Side-chain swaps in a minibinder against a YtkA-like domain-containing protein

The target was a YtkA-like domain-containing protein from Arcobacteraceae.

Target sequence: MKNIFKLFAGLLVAFNLVHADPLLQEGSKDGYDVKLSSEKSLVMGSNEIIIELAKDGAKLSNAKVKIKFFMPEMPGMPYMESEIKGKIVDGKFKASVNFAMGGTWQYQLKFKTEDGKVHTVRGSVNI

Starting minibinder sequence: SIIERIRRRFRRRLREHMRYLEREERRMRGEGVSDEEIRQTLRDYLQNFLNFFGMQAQQELNQ

Predicted starting complex, target first:
């Protein structure tokens, strides 16, 4: 209870100062370099996100990719999702994503490499 | 009135949401999540709830 009251006070102050930068998230999974980025700040509605995959400095090709953005179901708020499928071409896949509302969306990025293995990366974005 | 219905629904939904946030706080703390990450996650969840409720209320007012 006490921490939640402090959260409320912080939220009221913080939302007046937020101006989102373009998306940039980098990491590695199972020896693969994974990058999510956007040219513009993410907004409610239509966006373009770039997914880049590489291994040992070499861009992947022909990997199948799927990214799901979602908000988990919570009391008073239904589950929401947006899922995009595609293929990595020359190390990149451009995904057209629609976010139905502002807030924090979780994501699950899955990519299937030529050896048939599926790799999963999780994260979140602020809209 | 429609505004009174919306306010009653908000109070009820907010209470339910706050109980959910308390359960999530305990779960994350039991998993060893840092205080900073817990606070940020709860802020995100609350903001999402407020955004969703606001959108729903606006849609009702526009009908």
């Amino acid at each position: 209870m006490k921490n939640i009251f402090k959260l409320f006070a912080g939220l009221l102050v913080a939302f007046n100062l937020v101006h989102a930068d373009p998306l940039l998230q980098e990491g590695s999974k199972d020896g693969y370099d994974v990058k999510l980025s956007s040219e513009k700040s993410l907004v409610m509605g239509s966006n373009e996100i770039i997914i880049e995959l590489a291994k040992d400095g070499a861009k992947l090709s022909n990997a199948k990719v799927k990214i799901k953005f979602f908000m988990p179901e919570m009391p008073g708020m239904p589950y929401m999702e947006s899922e995009i499928k595609g293929k990595i071409v020359d190390g990149k896949f451009k995904a057209s994503v629609n976010f139905a509302m502002g807030g924090t969306w979780q994501y699950q990025l899955k990519f299937k490499t030529e050896d048939g293995k599926v790799h999963t990366v999780r994260g979140s974005v602020n809209i | 009135s429609i505004i009174e219905r919306i306010r009653r629904r908000f109070r009820r939904r907010l209470r339910e949401h706050m109980r959910y946030l308390e359960r999530e706080e305990r779960r994350m703390r039991g998993e060893g999540v840092s205080d900073e990450e817990i606070r940020q996650t709860l802020r995100d969840y609350l903001q999402n709830f407020l955004n969703f409720f606001g959108m729903q209320a606006q849609q009702e007012l526009n009908q």

All structures and outcomes described here were computed, and none was tested by experiment.

The D44F/N48L/M55I variant was predicted to bind the target far worse than the starting design, which remained the incumbent. Binder D44 had hydrogen-bonded to target T104, N48 had bonded to the T104 backbone while lying against target M71 and M77, and M55 had rested on target M101. The variant could not be placed reliably. Neither phenylalanine nor leucine can form those side-chain hydrogen bonds, a plausible cause, although no swap was tested alone.

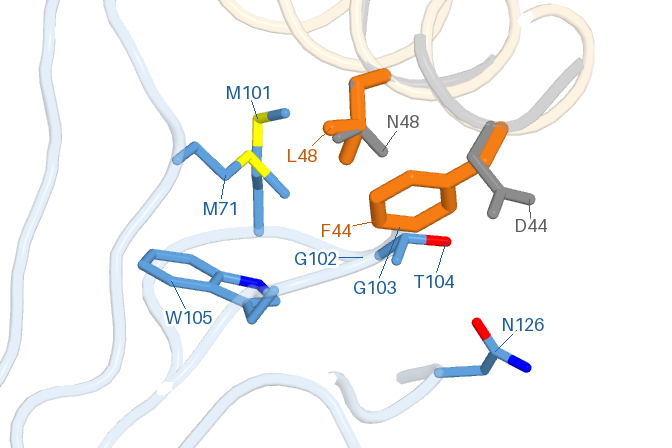
N48L and D44F laid onto the earlier pose near target M71 and T104, with old side chains gray, new ones orange and target residues blue. Dashes in these pictures mark polar contacts in a single prediction; the text follows the consensus of the predictions, so the two can differ.

For N51L, the computed call was that binding went sharply down. Binder N51 had hydrogen-bonded to the backbone of target G102, and with leucine there no dependable complex emerged. Leucine is similar in size but has no polar group, suggesting that this site needed the amide's hydrogen bond.

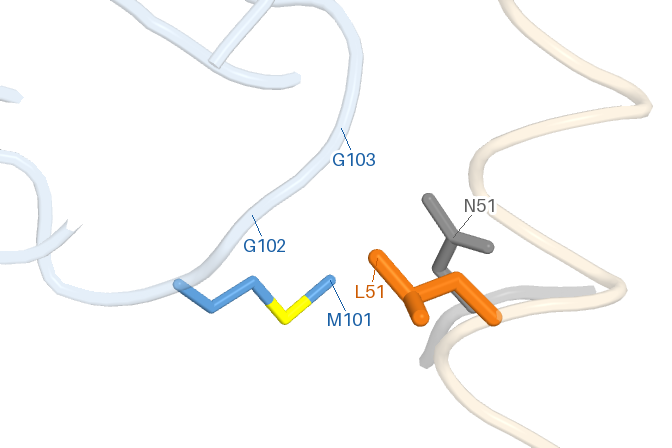
N51L beside target M101, G102 and G103.

With Y20F, E25Y and Y45P, the modelled association seemed to deteriorate severely. In the incumbent, Y20 lay against target M74 and P75, E25 hydrogen-bonded to target N3, and Y45 touched target M74. The variant's placement was uncertain. Proline removed an aromatic ring and probably disrupted helix 2, though the other swaps may have contributed.

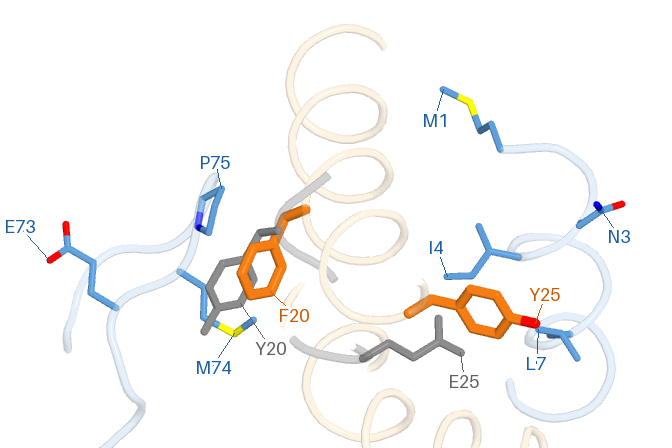
Y20F and E25Y with target N3, M74 and P75.

The E16F/N48V variant was expected to bind far more weakly. Binder E16 had only grazed target P75, whereas N48 had contacted target M71 and M77 and bonded to the T104 backbone. No trustworthy arrangement was found for the variant. Both variants that made position 48 hydrophobic thus fared badly, consistent with a need for its amide, though each carried other swaps.

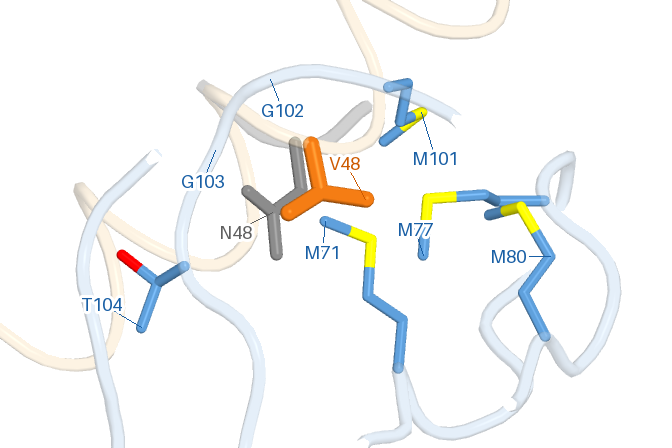
N48V laid onto the earlier pose, among target M71, M77 and T104.

The call for L42V, R43Y and N51A was a steep fall in predicted binding. Binder L42 and R43 had both leaned on target L7, and the new contacts could not be determined. Alanine at 51, like leucine before it, had no side-chain group to bond with the backbone of target G102, which may have been enough to explain the result.

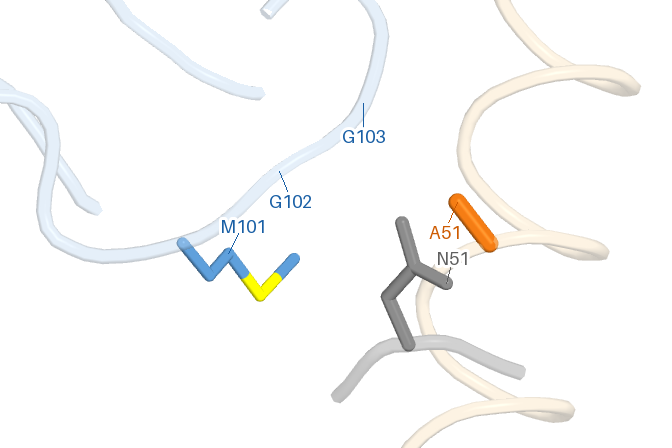
N51A next to target M101, G102 and G103.

With L42F and L50P, the computed association appeared to weaken greatly. Binder L42 had touched target L7 and L50 had just brushed target L11, but the variant had no well-defined position on the target. Since L50 offered little contact, a likelier explanation was that proline distorted helix 2 between N48 and N51. An effect of the larger F42 could not be excluded.

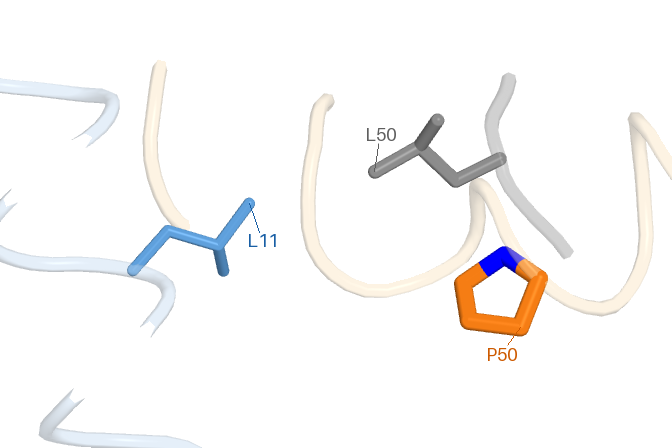
L50P laid onto the earlier pose, near target L11.

The Y20W/F52Y variant was predicted to bind better and became the incumbent. On helix 1, W20 kept the contacts of Y20 with target M74 and P75. On helix 2, Y52 kept those of F52 with target G76, M77, P78 and M101 and also reached M80. Broad aromatic faces suit methionine and proline, so slightly larger side chains may have covered this surface more fully. The gain could not be assigned to either swap.

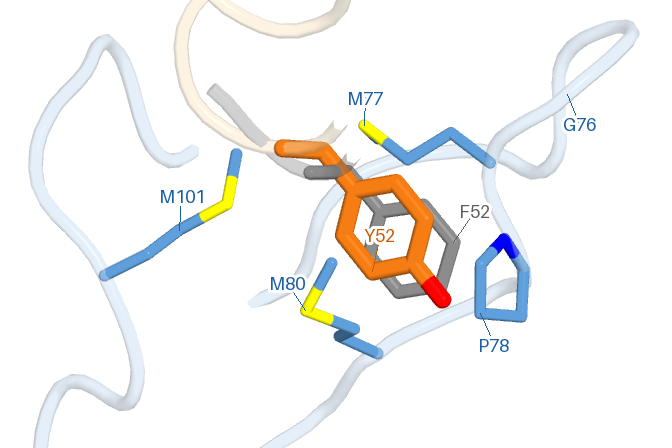
F52Y among target G76, M77, P78, M80 and M101.

For Y45I, predicted binding was far down from the new incumbent. Binder Y45, on helix 2, had spanned target P72 and M74, whereas isoleucine reached only M74. Binder D44 also lost its hydrogen bond to target T104, and Y52 its contact with target M80. A new bond from binder H17 to the backbone of target P75 evidently did not compensate. The short, branched side chain probably could not fill the ring's place.

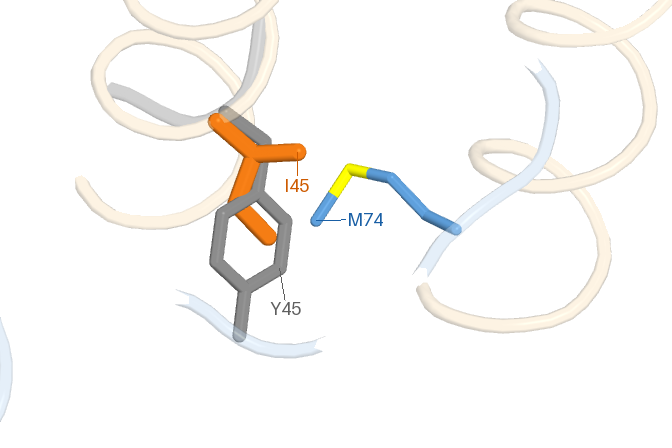
Y45I against target M74, with the old binder laid onto the new pose.

With I3L, the modelled association seemed to hold, and the swap was not carried forward. Neither residue, near the start of helix 1, made lasting contact with the target, in keeping with a conservative change away from the interface.

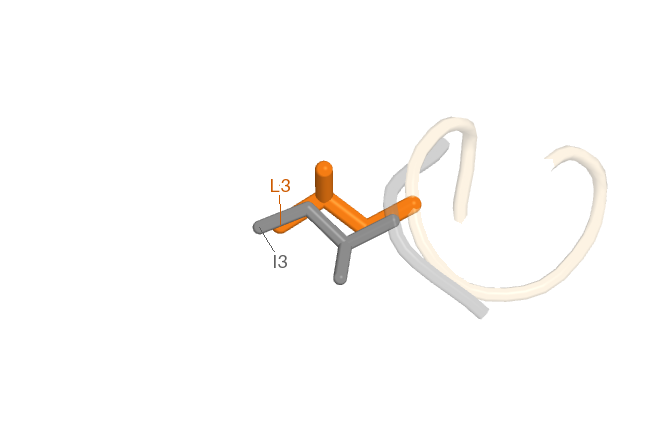
I3L, with no target residue close enough to be drawn.

The L21F/E22F variant bound far worse in the prediction. Binder L21 had made no persistent target contact and E22 had only skimmed target M1, and neither phenylalanine engaged the target. Target G76 lost its contact with binder Y52 and gained one with R13. These small changes did not readily explain so large a drop.

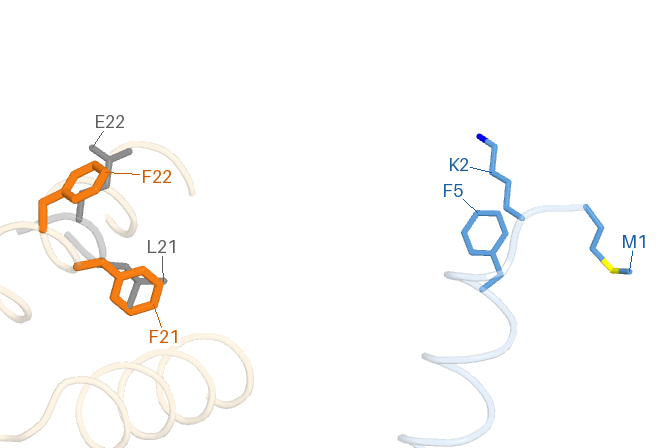
E22F and L21F with target M1, K2 and F5.

The computed call for L46Y was flat binding, and the incumbent stayed. Binder L46, on helix 2, had marginal contact with target F8, and tyrosine found no regular partner. Binder R13 gained target G76, while N48 lost target M77 and Y52 lost target M80, suggesting that some packing could be rearranged at little net cost.

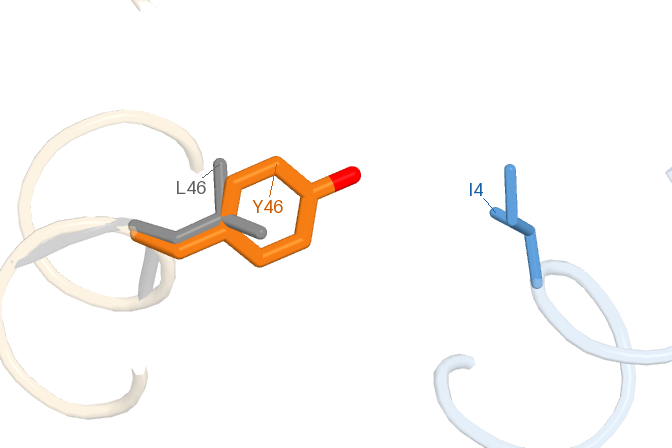
L46Y near target I4, with the old binder laid onto the new pose.

With M55Q, the predicted association seemed to deteriorate. Binder M55, on helix 2, had sat against target M101, whereas glutamine only brushed target M44, A100 and M101. The two side chains are similar in length, so this single swap pointed to a preference for a nonpolar partner beside the target methionine.

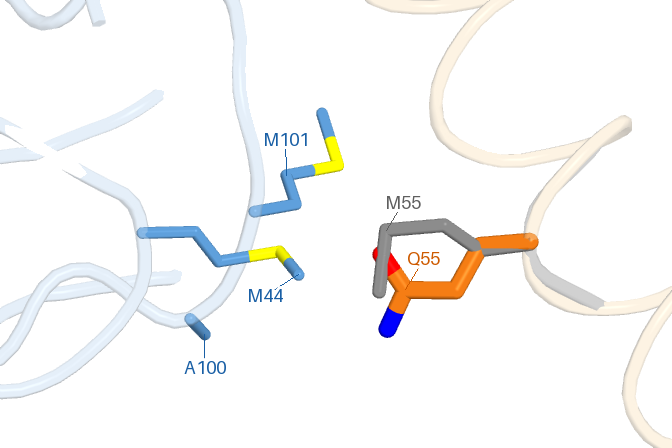
M55Q near target M44, A100 and M101, with the old binder laid onto the new pose.

The L21I/R39N/Y52W variant was expected to bind less well. Binder position 21 stayed out of contact, and position 39 lost a faint touch on target F8. W52 retained the tyrosine's contacts with target M77, P78, M80 and M101 and hydrogen-bonded to the backbone of G76. Binder R13 gained target G76, but H17 lost target M74. The indole may have been too bulky despite its added bond, although its effect was not isolated.

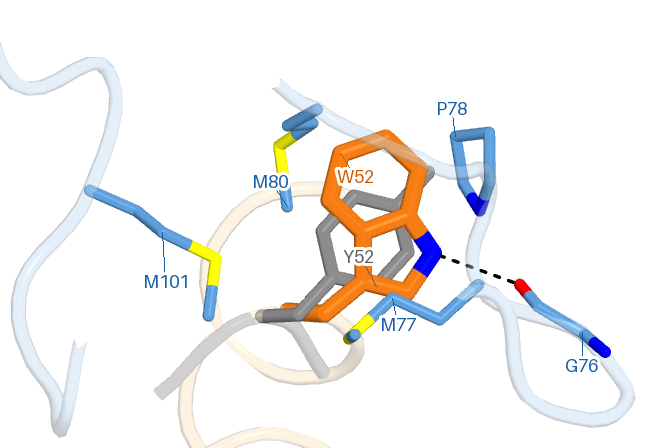
Y52W among target G76, M77, P78, M80 and M101.

For R13L, L14V and D44N, the call was that predicted binding went up, and all three swaps entered the incumbent. Binder R13 had scarcely reached target G76, whereas L13 settled against it, and E16 gained contact with target P75. Position 14 remained away from the target, and N44 preserved the packing and hydrogen bond of D44 with target T104. Leucine may have fitted the uncharged loop better than arginine, or a neutral amide may have been easier to bury than aspartate, but these contributions were not separated.

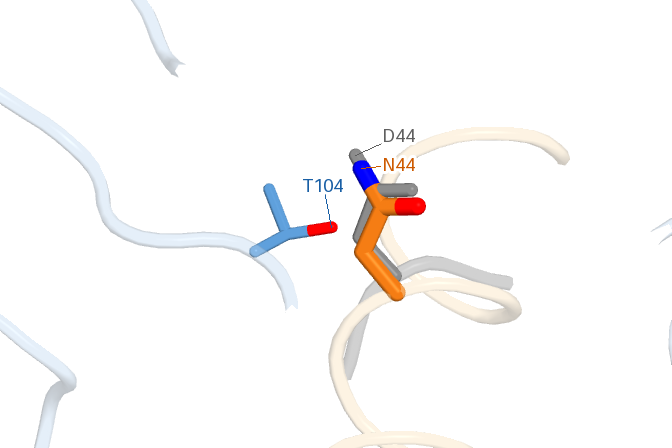
D44N beside target T104.

With E16D and Q40R, the modelled association appeared to weaken. Binder E16 had lain against target P75, which aspartate, one methylene shorter, hardly reached. Position 40 had no stable target contact in either form. Binder Y45 lost target P72, although H17 gained a bond to the target P75 backbone and F49 a contact with target G76. Reduced reach at position 16 was a plausible but unproven cause.

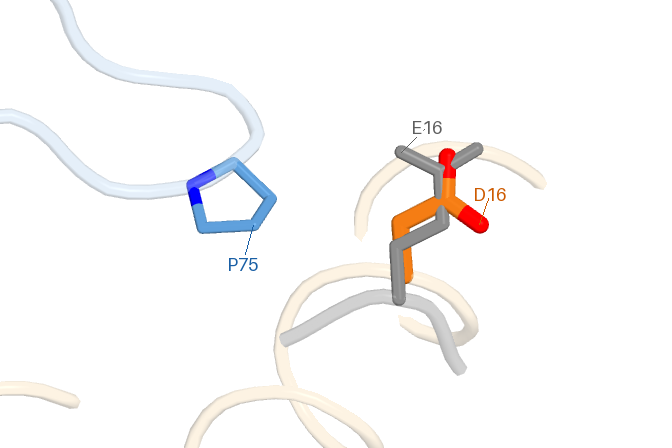
E16D beside target P75.

The H17V variant was predicted to bind more tightly and became the incumbent. Histidine, on helix 1, had contacted target M74, while valine lay against the neighbouring P75. A compact hydrophobic side chain probably suited the proline ring. Binder Y52 lost target M80, implying that this contact was dispensable.

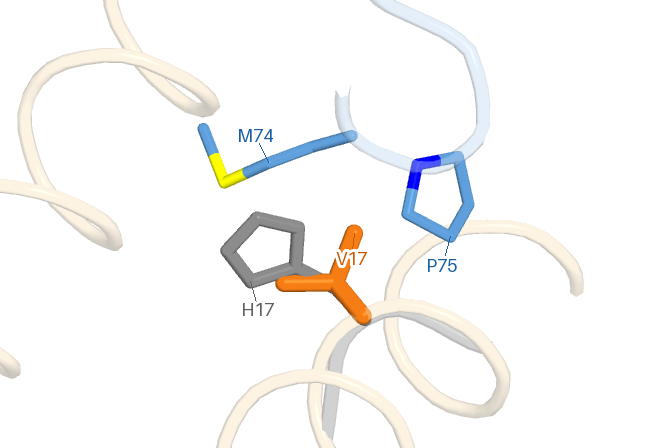
H17V with target M74 and P75.

The call for F49L was a large drop in computed binding. Binder F49, on helix 2, had only light contact with target M74, P75 and M77. Leucine packed against both methionines, but the binder shifted: L13 moved from target G76 to P75, F53 replaced Y52 against target G76, and N48 lost target M77. The phenyl ring may therefore have mattered mainly by holding its neighbours in position.

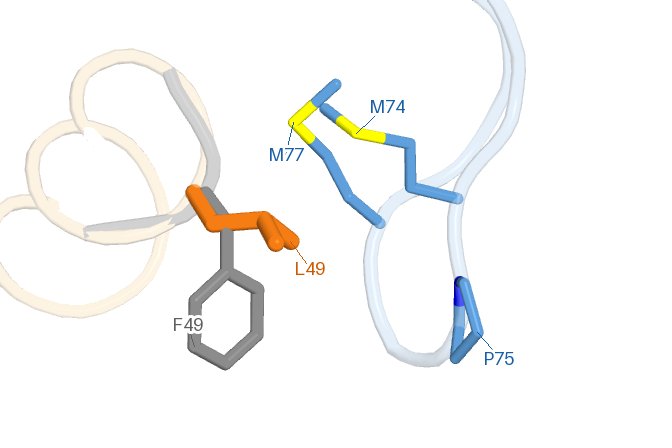
F49L with target M74, P75 and M77.

With E16V and Y52V, the predicted association seemed to deteriorate drastically. Binder E16 had contacted target P75, and Y52 had covered target G76, M77, P78 and M101. No reliable complex was obtained for the variant. Valine was probably too small to span the tyrosine's patch, although E16V may have shared responsibility.

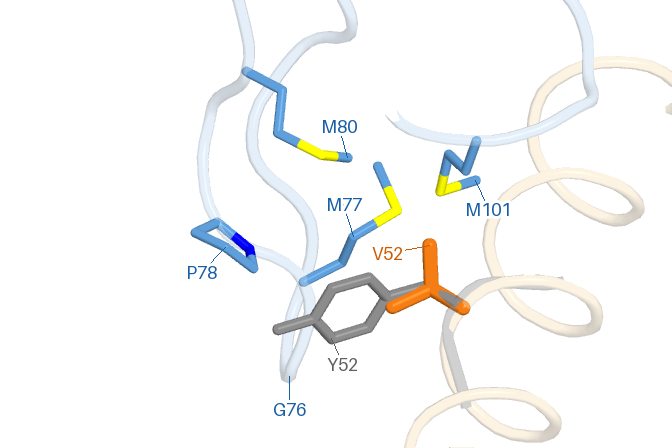
Y52V laid onto the earlier pose, among target G76, M77, P78 and M101.

The best design overall carried R13L, L14V, H17V, Y20W, D44N and F52Y. It was predicted to bind far better than the starting design, and its interface was modelled with confidence.

Final sequence: SIIERIRRRFRRLVREVMRWLEREERRMRGEGVSDEEIRQTLRNYLQNFLNYFGMQAQQELNQ

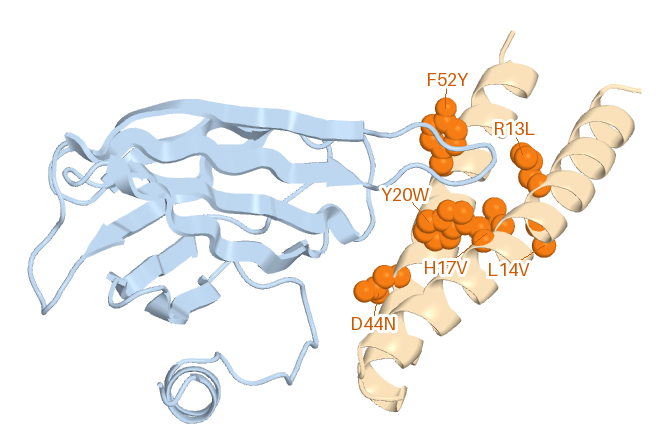
The whole final complex, with the target pale blue, the binder pale orange and side chains that differ from the start as orange spheres.

Taken together, the predictions favored a binder that covered the target's methionine- and proline-rich stretch from M71 to P78 with largely nonpolar surfaces and offered hydrogen bonds to target G102 and T104. On helix 1, this meant leucine at 13 against target G76, a small hydrophobic residue at 17 and the reach of glutamate at 16 against target P75, and a large aromatic at 20 over target M74 and P75.

On helix 2, they favored tyrosine at 45, which in the final complex lay on target P72 and M74 and hydrogen-bonded to Q106, along with phenylalanine at 49, tyrosine at 52 and methionine at 55, the last two meeting target M101. Asparagines at 48 and 51 supplied the bonds to the target backbone, while N44 packed against target T104. Single swaps supported the choices at 17, 45, 49, 51 and 55, and the rest were inferred from combinations.

The predictions disfavored hydrophobic replacements for binder N48 or N51, aliphatic replacements for the rings at 45, 49 or 52, glutamine at 55 and proline within helix 2. Variants with tryptophan at 52 or paired phenylalanines at 21 and 22 also lost ground.